# An antibody Fv against an archaeal DNA repair methyltransferase

The starting design was an antibody Fv modelled across loops and helices of an archaeal methylated-DNA--protein-cysteine methyltransferase. Its heavy chain (HC) and light chain (LC) are each numbered sequentially.

Target: MGKLKYSTLKEITYTLLQLVPIGKVTTYKLLSEIVGKSPRLIGKVLAENKEIIVIPCHRVIKHSGDIGGYSLGIEFKKKLLEIEGLKICKIGNKLVVSKKNIVNLKEILELR

Starting design: VH: DVQLKQSGPGLVQPSQSLSITCTVSGFSLTKYDVHWVRQSPGKGLEWLGVIIHYGLTLYNAAFISRLTISKDNSKSQVFFKMNSLQANDTGIYYCGRAEHTPKIDYWGQGTSVTVSS VL: DIQMTQTTSSLSASLGDRVTISCRASQDIEFGINWYQQKPDGTVKLLIYYADDLASGVPSRFSGSGSGTDYSLTISNLEQEDIATYFCQQGYNLPATFGGGTKLEIK

Predicted structure:
């Protein structure tokens, strides 16, 4: 794969997000692996999402199950995920969802 | 030439309302969010709320009962109204532009607000 | 809410010096930190965003670093125009929260 323009990276990442159905989530780690860029860069791309809600960046969580931050606030992210059918538990100062809700985007995209 | 120009200074009597108009130029309110931040001697910089380019408003919980933010996209104006002001609401009130996160890349000049006794 | 702490409230330095201003978050904010400069006249400008990205038009003598809960703003080769108060701000979660500020004075 050649060198990607940053705008192309954003477009690819946002397209991948649209494959994550309501009631499911993906992770920074999975997106990082598919796109071939660091989780930090994926986090930056998601933070720059101008089409909040339409492009479902709220469905991206940490590999641990921690829902992480959100541009409209973590309580808003929690409410969006709960409306979509996810159960979120508070563990210490973190909000966590079961890893069983993680969509394997590699499997969805798996051509074999 | 991105600019946010705020209405002039406010002298407000206790329990009265504060209104500030933030008039923007060089960008569209349909593409950018506008945040409100104040600076006071007792609490420093405090985020008050935001109106998202789609029109959704989000408020700091401490202010939600008395703060209303609205806008008129065609006039390039954002309106800030806060009710029931007290002495500790004295400070400088800023509007600021953000593209997505609360990364405020351009700030208004500030509106000095004094709540007199 | 996420608390942002700048333990140094004022700092005195000479022209040409390198200074570092620290900011600590009460939890991991994952590089979601911005730095602002407030001039004495009240003018506020964005300097650094996303921990280490330089804002448009900001001189390269400004830089940011850090991760997790600990972040810093470094100003190299201090100039007279750098007399200001510097604030960190987390943009990781709403409400956005600010550090208490560090006032920089030139000796």
């Amino acid at each position: 794969m050649g060198k990607l323009k940053y705008s192309t990276l954003k477009e690819i990442t946002y397209t991948l997000l649209q494959l994550v159905p309501i009631g499911k989530v993906t992770t920074y780690k999975l997106l990082s692996e598919i796109v071939g860029k660091s989780p930090r860069l994926i986090g930056k791309v998601l933070a720059e999402n101008k089409e909040i809600i339409v492009i479902p960046c709220h469905r991206v969580i940490k590999h641990s199950g921690d829902i992480g931050g959100y541009s409209l606030g973590i309580e808003f992210k929690k409410k969006l995920l709960e409306i979509e059918g996810l159960k979120i538990c508070k563990i210490g100062n973190k909000l966590v969802v079961s890893k069983k809700n993680i969509v394997n985007l590699k499997e969805i995209l798996e051509l074999r | 030439d991105v600019q946010l120009k705020q209405s002039g200074p406010g002298l407000v009597q206790p329990s009265q309302s504060l209104s500030i108009t933030c008039t923007v130029s060089g960008f569209s309110l349909t593409k950018y969010d506008v945040h409100w931040v104040r600076q006071s001697p007792g609490k420093g910089l405090e985020w008050l709320g935001v109106i998202i380019h789609y029109g959704l408003t989000l408020y700091n919980a401490a202010f939600i009962s008395r703060l209303t933010i609205s806008k008129d996209n065609s006039k390039s104006q954002v309106f800030f109204k806060m009710n029931s002001l007290q002495a500790n609401d004295t400070g400088i009130y800023y509007c600021g532009r953000a593209e997505h996160t609360p990364k405020i890349d351009y700030w208004g000049q500030g509106t000095s607000v004094t709540v007199s006794s | 809410d996420i608390q942002m702490t700048q333990t140094t409230s004022s700092l005195s330095a000479s022209l040409g010096d390198r200074v570092t201003i620290s900011c600590r978050a009460s939890q991991d904010i994952e590089f979601g930190i911005n730095w602002y400069q407030q001039k004495p006249d009240g003018t506020v400008k964005l300097l650094i965003y996303y921990a280490d990205d330089l804002a448009s038009g900001v001189p390269s003598r400004f830089s940011g670093s850090g991760s997790g809960t600990d972040y810093s703003l470094t100003i190299s080769n201090l100039e007279q125009e750098d007399i200001a108060t510097y604030f960190c701000q987390q943009g990781y979660n709403l409400p956005a929260t600010f550090g208490g500020g560090t006032k920089l004075e030139i000796k």

All structures and binding effects described here were computed, not measured.

The LC met a basic helix, where LC D52 and D53 formed salt bridges with target R40 and K44, respectively. LC Y92, N93 and L94 followed the target from G69 to I74, and HC I52, L56 and L58 covered the hydrophobic target residues L72 and F76. HC H100 lay against target A47 and E48, while HC E99 paired with target K50.

## The basic helix and the region around target I74

The first mutant combined LC F31L, Y50F and Y92H, and it greatly underperformed the starting design in silico. LC F31 had rested against target R40, LC Y50 had hydrogen-bonded to the backbone of target R40 and K44, and LC Y92 to that of target G69. The mutant could not be placed reliably. Losing both tyrosine hydroxyls may have mattered, but no mutation could be blamed individually. The starting design was retained.

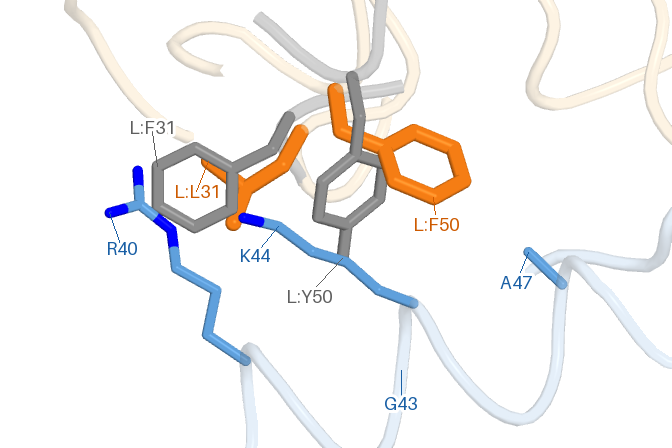
LC Y50F and F31L near target R40, G43, K44 and A47, with old side chains gray, new ones orange and target residues blue. Throughout, dashed lines are the polar contacts of just the one model drawn; the text follows the consensus of the predictions, so the two can differ.

LC N93D was predicted to be beneficial and gave the best design so far. Like asparagine, aspartate touched target I74 and hydrogen-bonded to its backbone. I74 lies where a loop enters a helix, and a carboxylate may suit the exposed backbone NH groups typical of such sites. LC Y92 also gained contact with target I74, while HC L56 lost target F76.

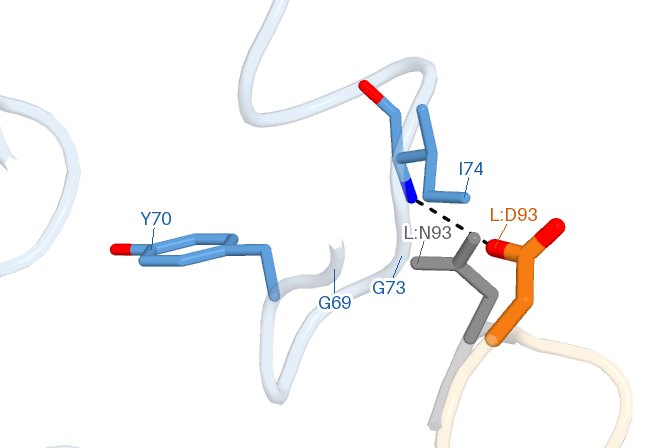
LC N93D beside target G69, Y70, G73 and I74.

## The CDR-H2 surface

HC H53N with L58F was superior by the score, and both were carried forward. HC N53 gave up the histidine's hydrogen bond to the backbone of target K50. HC F58 kept the leucine's contact with target L72 and also reached F76, while LC Y92 gained a backbone-to-backbone hydrogen bond with target Y70. Better coverage of the hydrophobic patch is a plausible explanation, although neither mutation was tested alone.

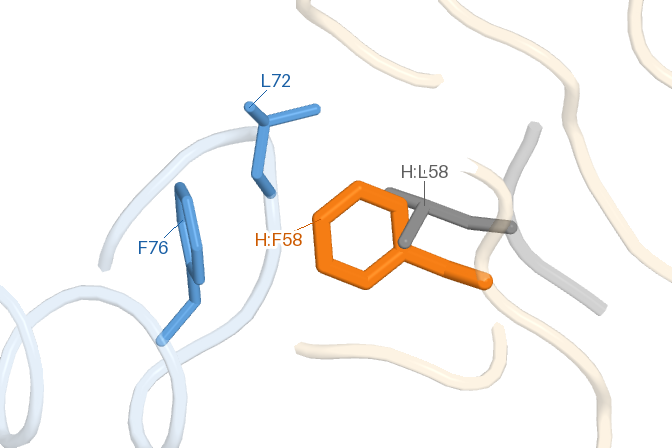
HC L58F beside target L72 and F76.

The calculation disfavored HC Y54V, so tyrosine stayed. Its ring had lain against target I52, whereas valine found no lasting partner. Valine is hydrophobic but was probably too short to span the gap.

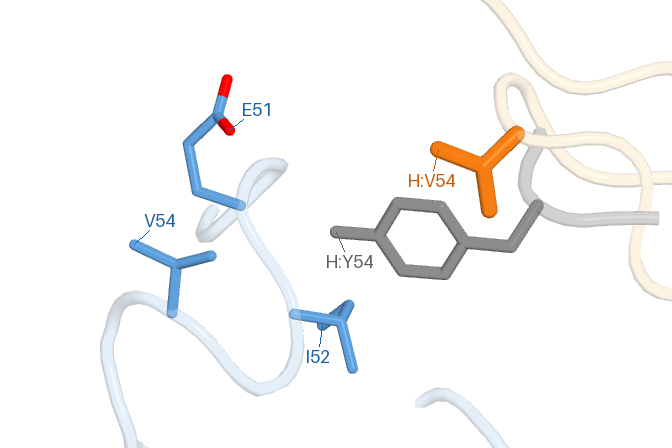
HC Y54V near target E51, I52 and V54.

## The CDR3 loops at target Y70 and S71

A mutant carrying HC D33F, HC P102G and LC D93S was computed to be strongly unfavorable and was discarded. HC F33 gained contact with target I52, but HC G102 lost the proline's marginal contact with target S71. LC S93 lacked the hydrogen bond to target I74, and neighboring LC Y92 lost its bond to target Y70. Disruption of CDR-L3, or a more flexible CDR-H3, could have outweighed the new packing.

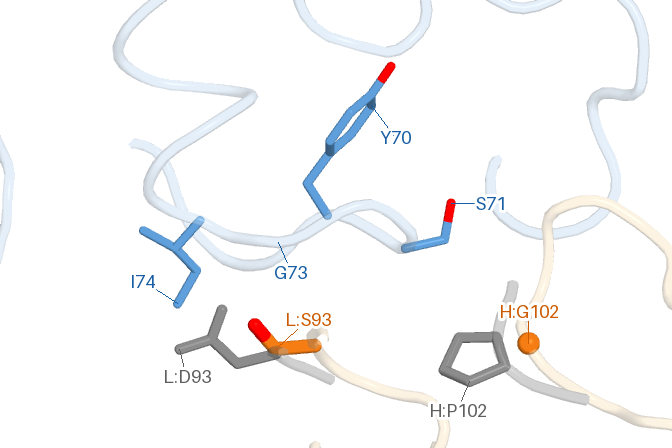
LC D93S and HC P102G near target Y70, S71, G73 and I74.

LC G91F outperformed the best design so far in silico and was adopted. Glycine had only grazed target Y70. Phenylalanine brushed target A47 and S71 as well, and HC H100 regained a hydrogen bond to the backbone of target A47. The ring may have filled space and steadied nearby loops, but such light contacts did not fully explain the gain.

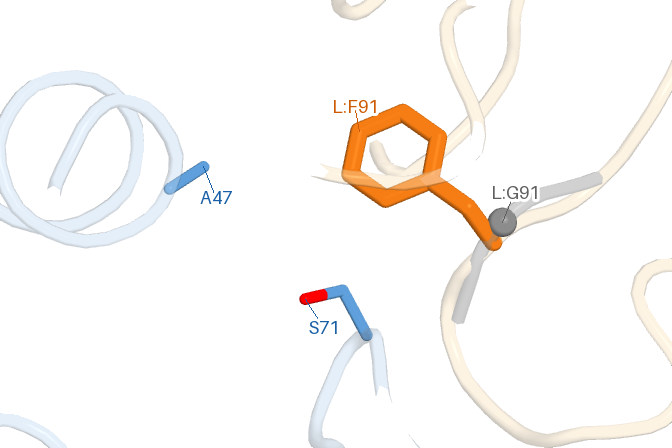
LC G91F near target A47 and S71.

## The CDR2 loops and CDR-H3

Together, HC I52L, HC Y54N and LC Y50W were predicted to be highly deleterious and were rejected. HC I52 had contacted target L72, HC Y54 had hydrogen-bonded to the backbone of target I52, and LC Y50 had fitted against target G43 and K44. No dependable binding geometry emerged. Tryptophan may have been unable to reproduce the hydrogen bonds of LC Y50, though either HC mutation could also have been responsible.

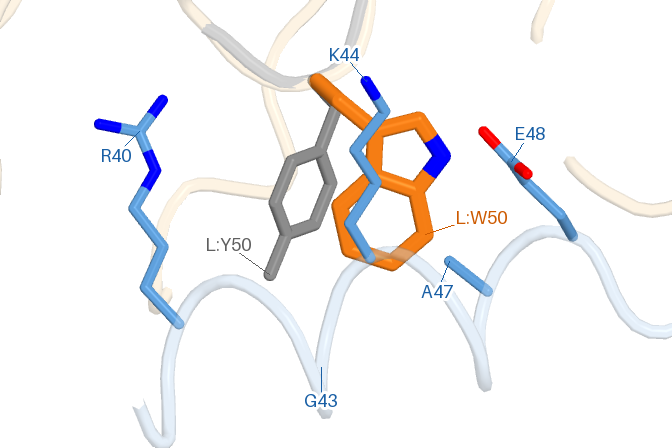
LC Y50W, overlaid on the earlier design's pose, near target R40, G43, K44, A47 and E48.

HC H100F with P102L was far inferior by the score and was not kept. Phenylalanine still touched target E48, but its ring could not supply the histidine's hydrogen bond to the backbone of target A47. Leucine lost the proline's packing against target S71. Contacts of HC Y54, LC Y50 and LC D53 also disappeared, suggesting a wider shift in fit.

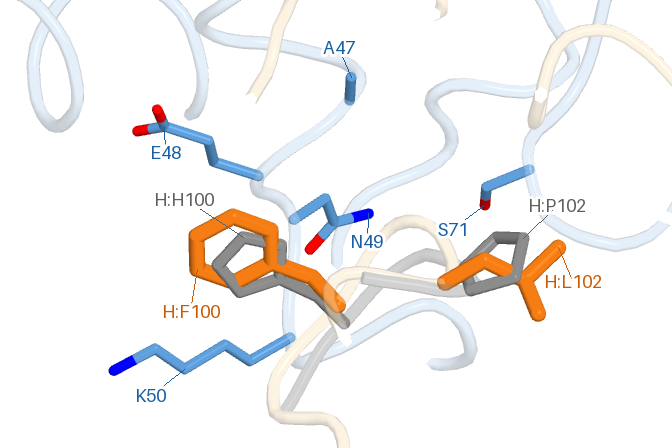
HC H100F and P102L near target A47, E48, K50 and S71.

HC T101G was predicted to be neutral, and the best design so far kept threonine. That side chain had only skimmed target A47 and S71, and glycine made no persistent contact. There was apparently little to lose.

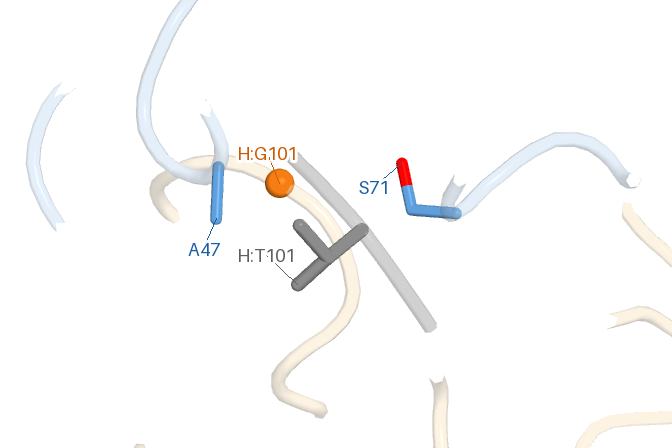
HC T101G near target A47 and S71.

## Aromatic contacts across both chains

The pair HC F58I and LC F31G was strongly disfavored by the calculation and was dropped. Isoleucine retained target L72 but no longer reached F76. Glycine removed the ring that had lain against target R40, and LC Y50 lost its hydrogen bonds to the backbone of target R40 and K44. LC F31 may therefore have helped to position that tyrosine, although the two mutations were not separated.

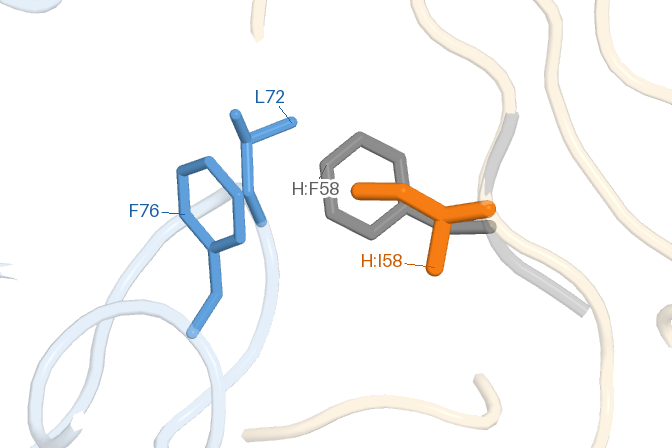
HC F58I beside target L72 and F76.

Combining HC H100Y with LC D93F was computed to be very unfavorable, and neither was retained. Tyrosine made only glancing contact with target A47 and K50, in place of the histidine's hydrogen bond and packing. LC F93 lay against target G68, G69 and I74 but could not hydrogen-bond through its side chain. Added nonpolar contact seemingly did not repay the lost bonds to the target backbone.

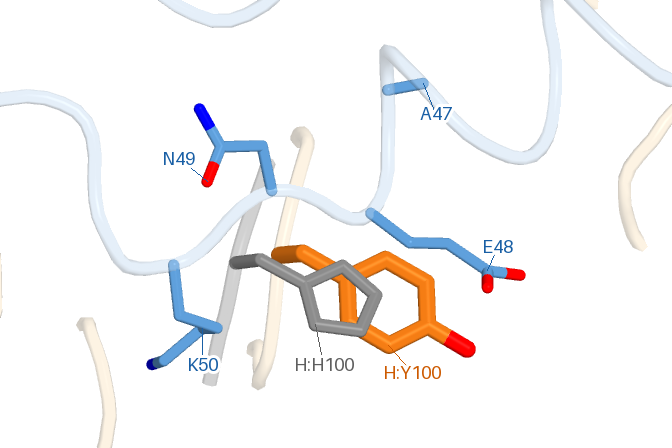
HC H100Y near target A47, E48, N49 and K50.

HC F58H with LC Y92R underperformed by a wide margin in silico and was set aside. HC F58 had covered target L72 and F76, while LC Y92 had lain on target G68, G69 and I74 and hydrogen-bonded to G69 and Y70. The mutant's placement was too uncertain to interpret. Histidine may have been too polar for the hydrophobic patch, or arginine a poor substitute for a ring lying over glycines.

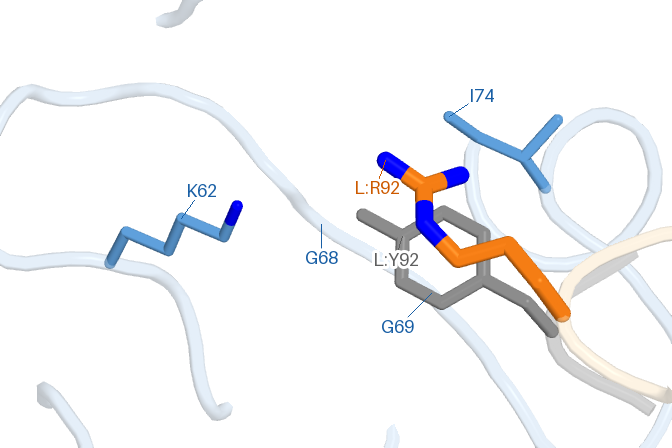
LC Y92R near target K62, G68, G69 and I74.

## The interface rim and CDR-L3

HC T57I, in CDR-H2, was inferior by the score, so threonine remained. Neither side chain engaged the target consistently, yet HC H100 lost its hydrogen bond to target A47. The effect was presumably indirect, and the contacts did not reveal its route.

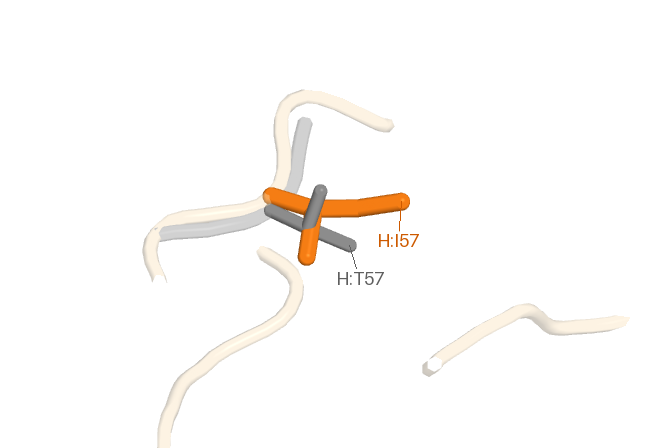
HC T57I, with no target residue close enough to be drawn.

The calculation heavily disfavored LC D93P, which was rejected. Aspartate had hydrogen-bonded to the backbone of target I74, and the mutant yielded no trustworthy complex. Proline has no side-chain acceptor and restricts the backbone, either of which could have disturbed CDR-L3.

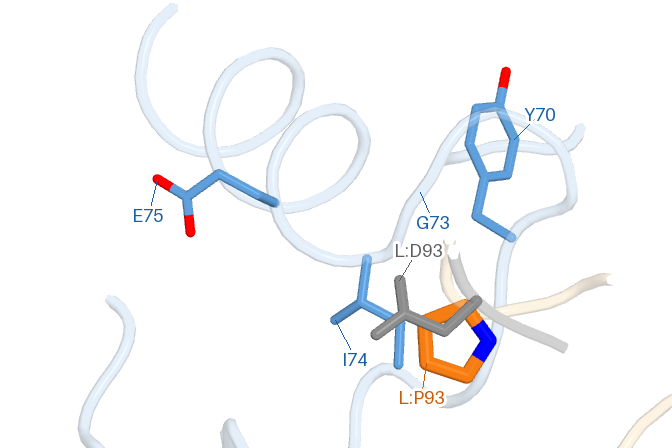
LC D93P, overlaid on the earlier design's pose, near target Y70, G73, I74 and E75.

The combination of HC D33Y, HC T101G and LC A55Q was computed to be favorable and became the best design so far. In CDR-H1, tyrosine lightly touched target I52 and L72, where aspartate had made no stable contact. HC G101 only grazed target S71, and LC position 55, in CDR-L2, had no regular partner before or after. Because HC T101G alone had been neutral, the gain probably involved one or both of the other mutations.

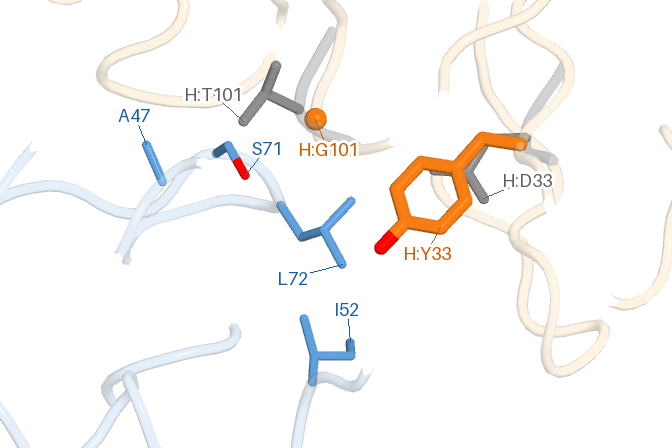
HC T101G and D33Y near target A47, I52, S71 and L72.

LC D93E was predicted to be strongly deleterious, and aspartate was kept. Glutamate preserved the charge and still touched target I74, but the hydrogen bond vanished. So did the bond from LC Y92 to target Y70 and the contact of LC Y50 with target G43. One extra methylene apparently misplaced the carboxylate, suggesting that charge helped here only at a suitable reach.

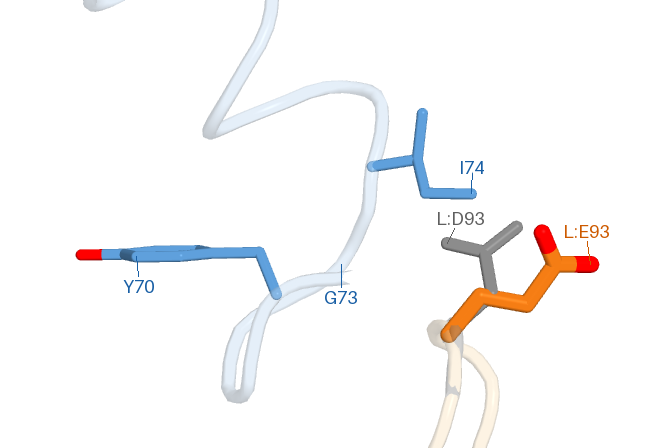
LC D93E beside target Y70, G73 and I74.

## The whole interface

The best design overall carried HC D33Y, H53N, L58F and T101G with LC A55Q, G91F and N93D. It far outperformed the starting design in silico, and its interface was predicted with confidence.

Final design: VH: DVQLKQSGPGLVQPSQSLSITCTVSGFSLTKYYVHWVRQSPGKGLEWLGVIINYGLTFYNAAFISRLTISKDNSKSQVFFKMNSLQANDTGIYYCGRAEHGPKIDYWGQGTSVTVSS VL: DIQMTQTTSSLSASLGDRVTISCRASQDIEFGINWYQQKPDGTVKLLIYYADDLQSGVPSRFSGSGSGTDYSLTISNLEQEDIATYFCQQFYDLPATFGGGTKLEIK

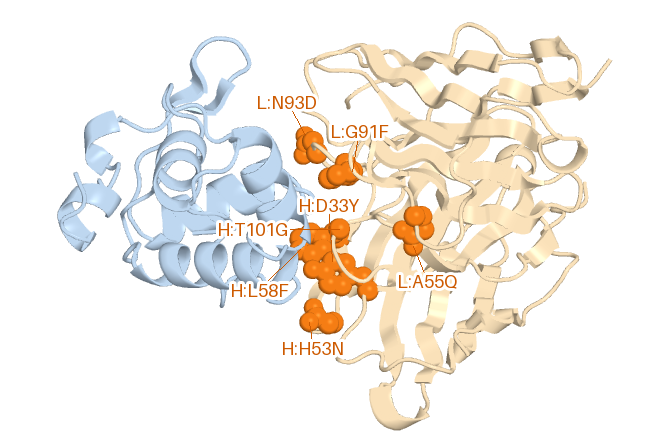
The final complex, with the target pale blue, the binder pale orange and side chains that differ from the start as orange spheres.

Against this target, the predictions favor side chains that hydrogen-bond to exposed backbone: LC Y50 to target R40 and K44, LC Y92 to target G69, LC D93 to target I74, HC Y54 to target I52 and HC H100 to target A47. The evidence is most direct for a short carboxylate at LC 93 and a long-reaching aromatic at HC 54, since the others were changed only in combinations.

The predictions also favor phenylalanine at LC 91 and, less certainly, at HC 58 over target L72 and F76 and at LC 31 against target R40. Acidic LC E30, LC D52, LC D53 and HC E99 paired with target K62, R40, K44 and K50, respectively, but were never varied. The calculations argue against glutamate or proline at LC 93, against shrinking the contacting rings, and against trading a hydrogen bond to the target backbone for extra bulk.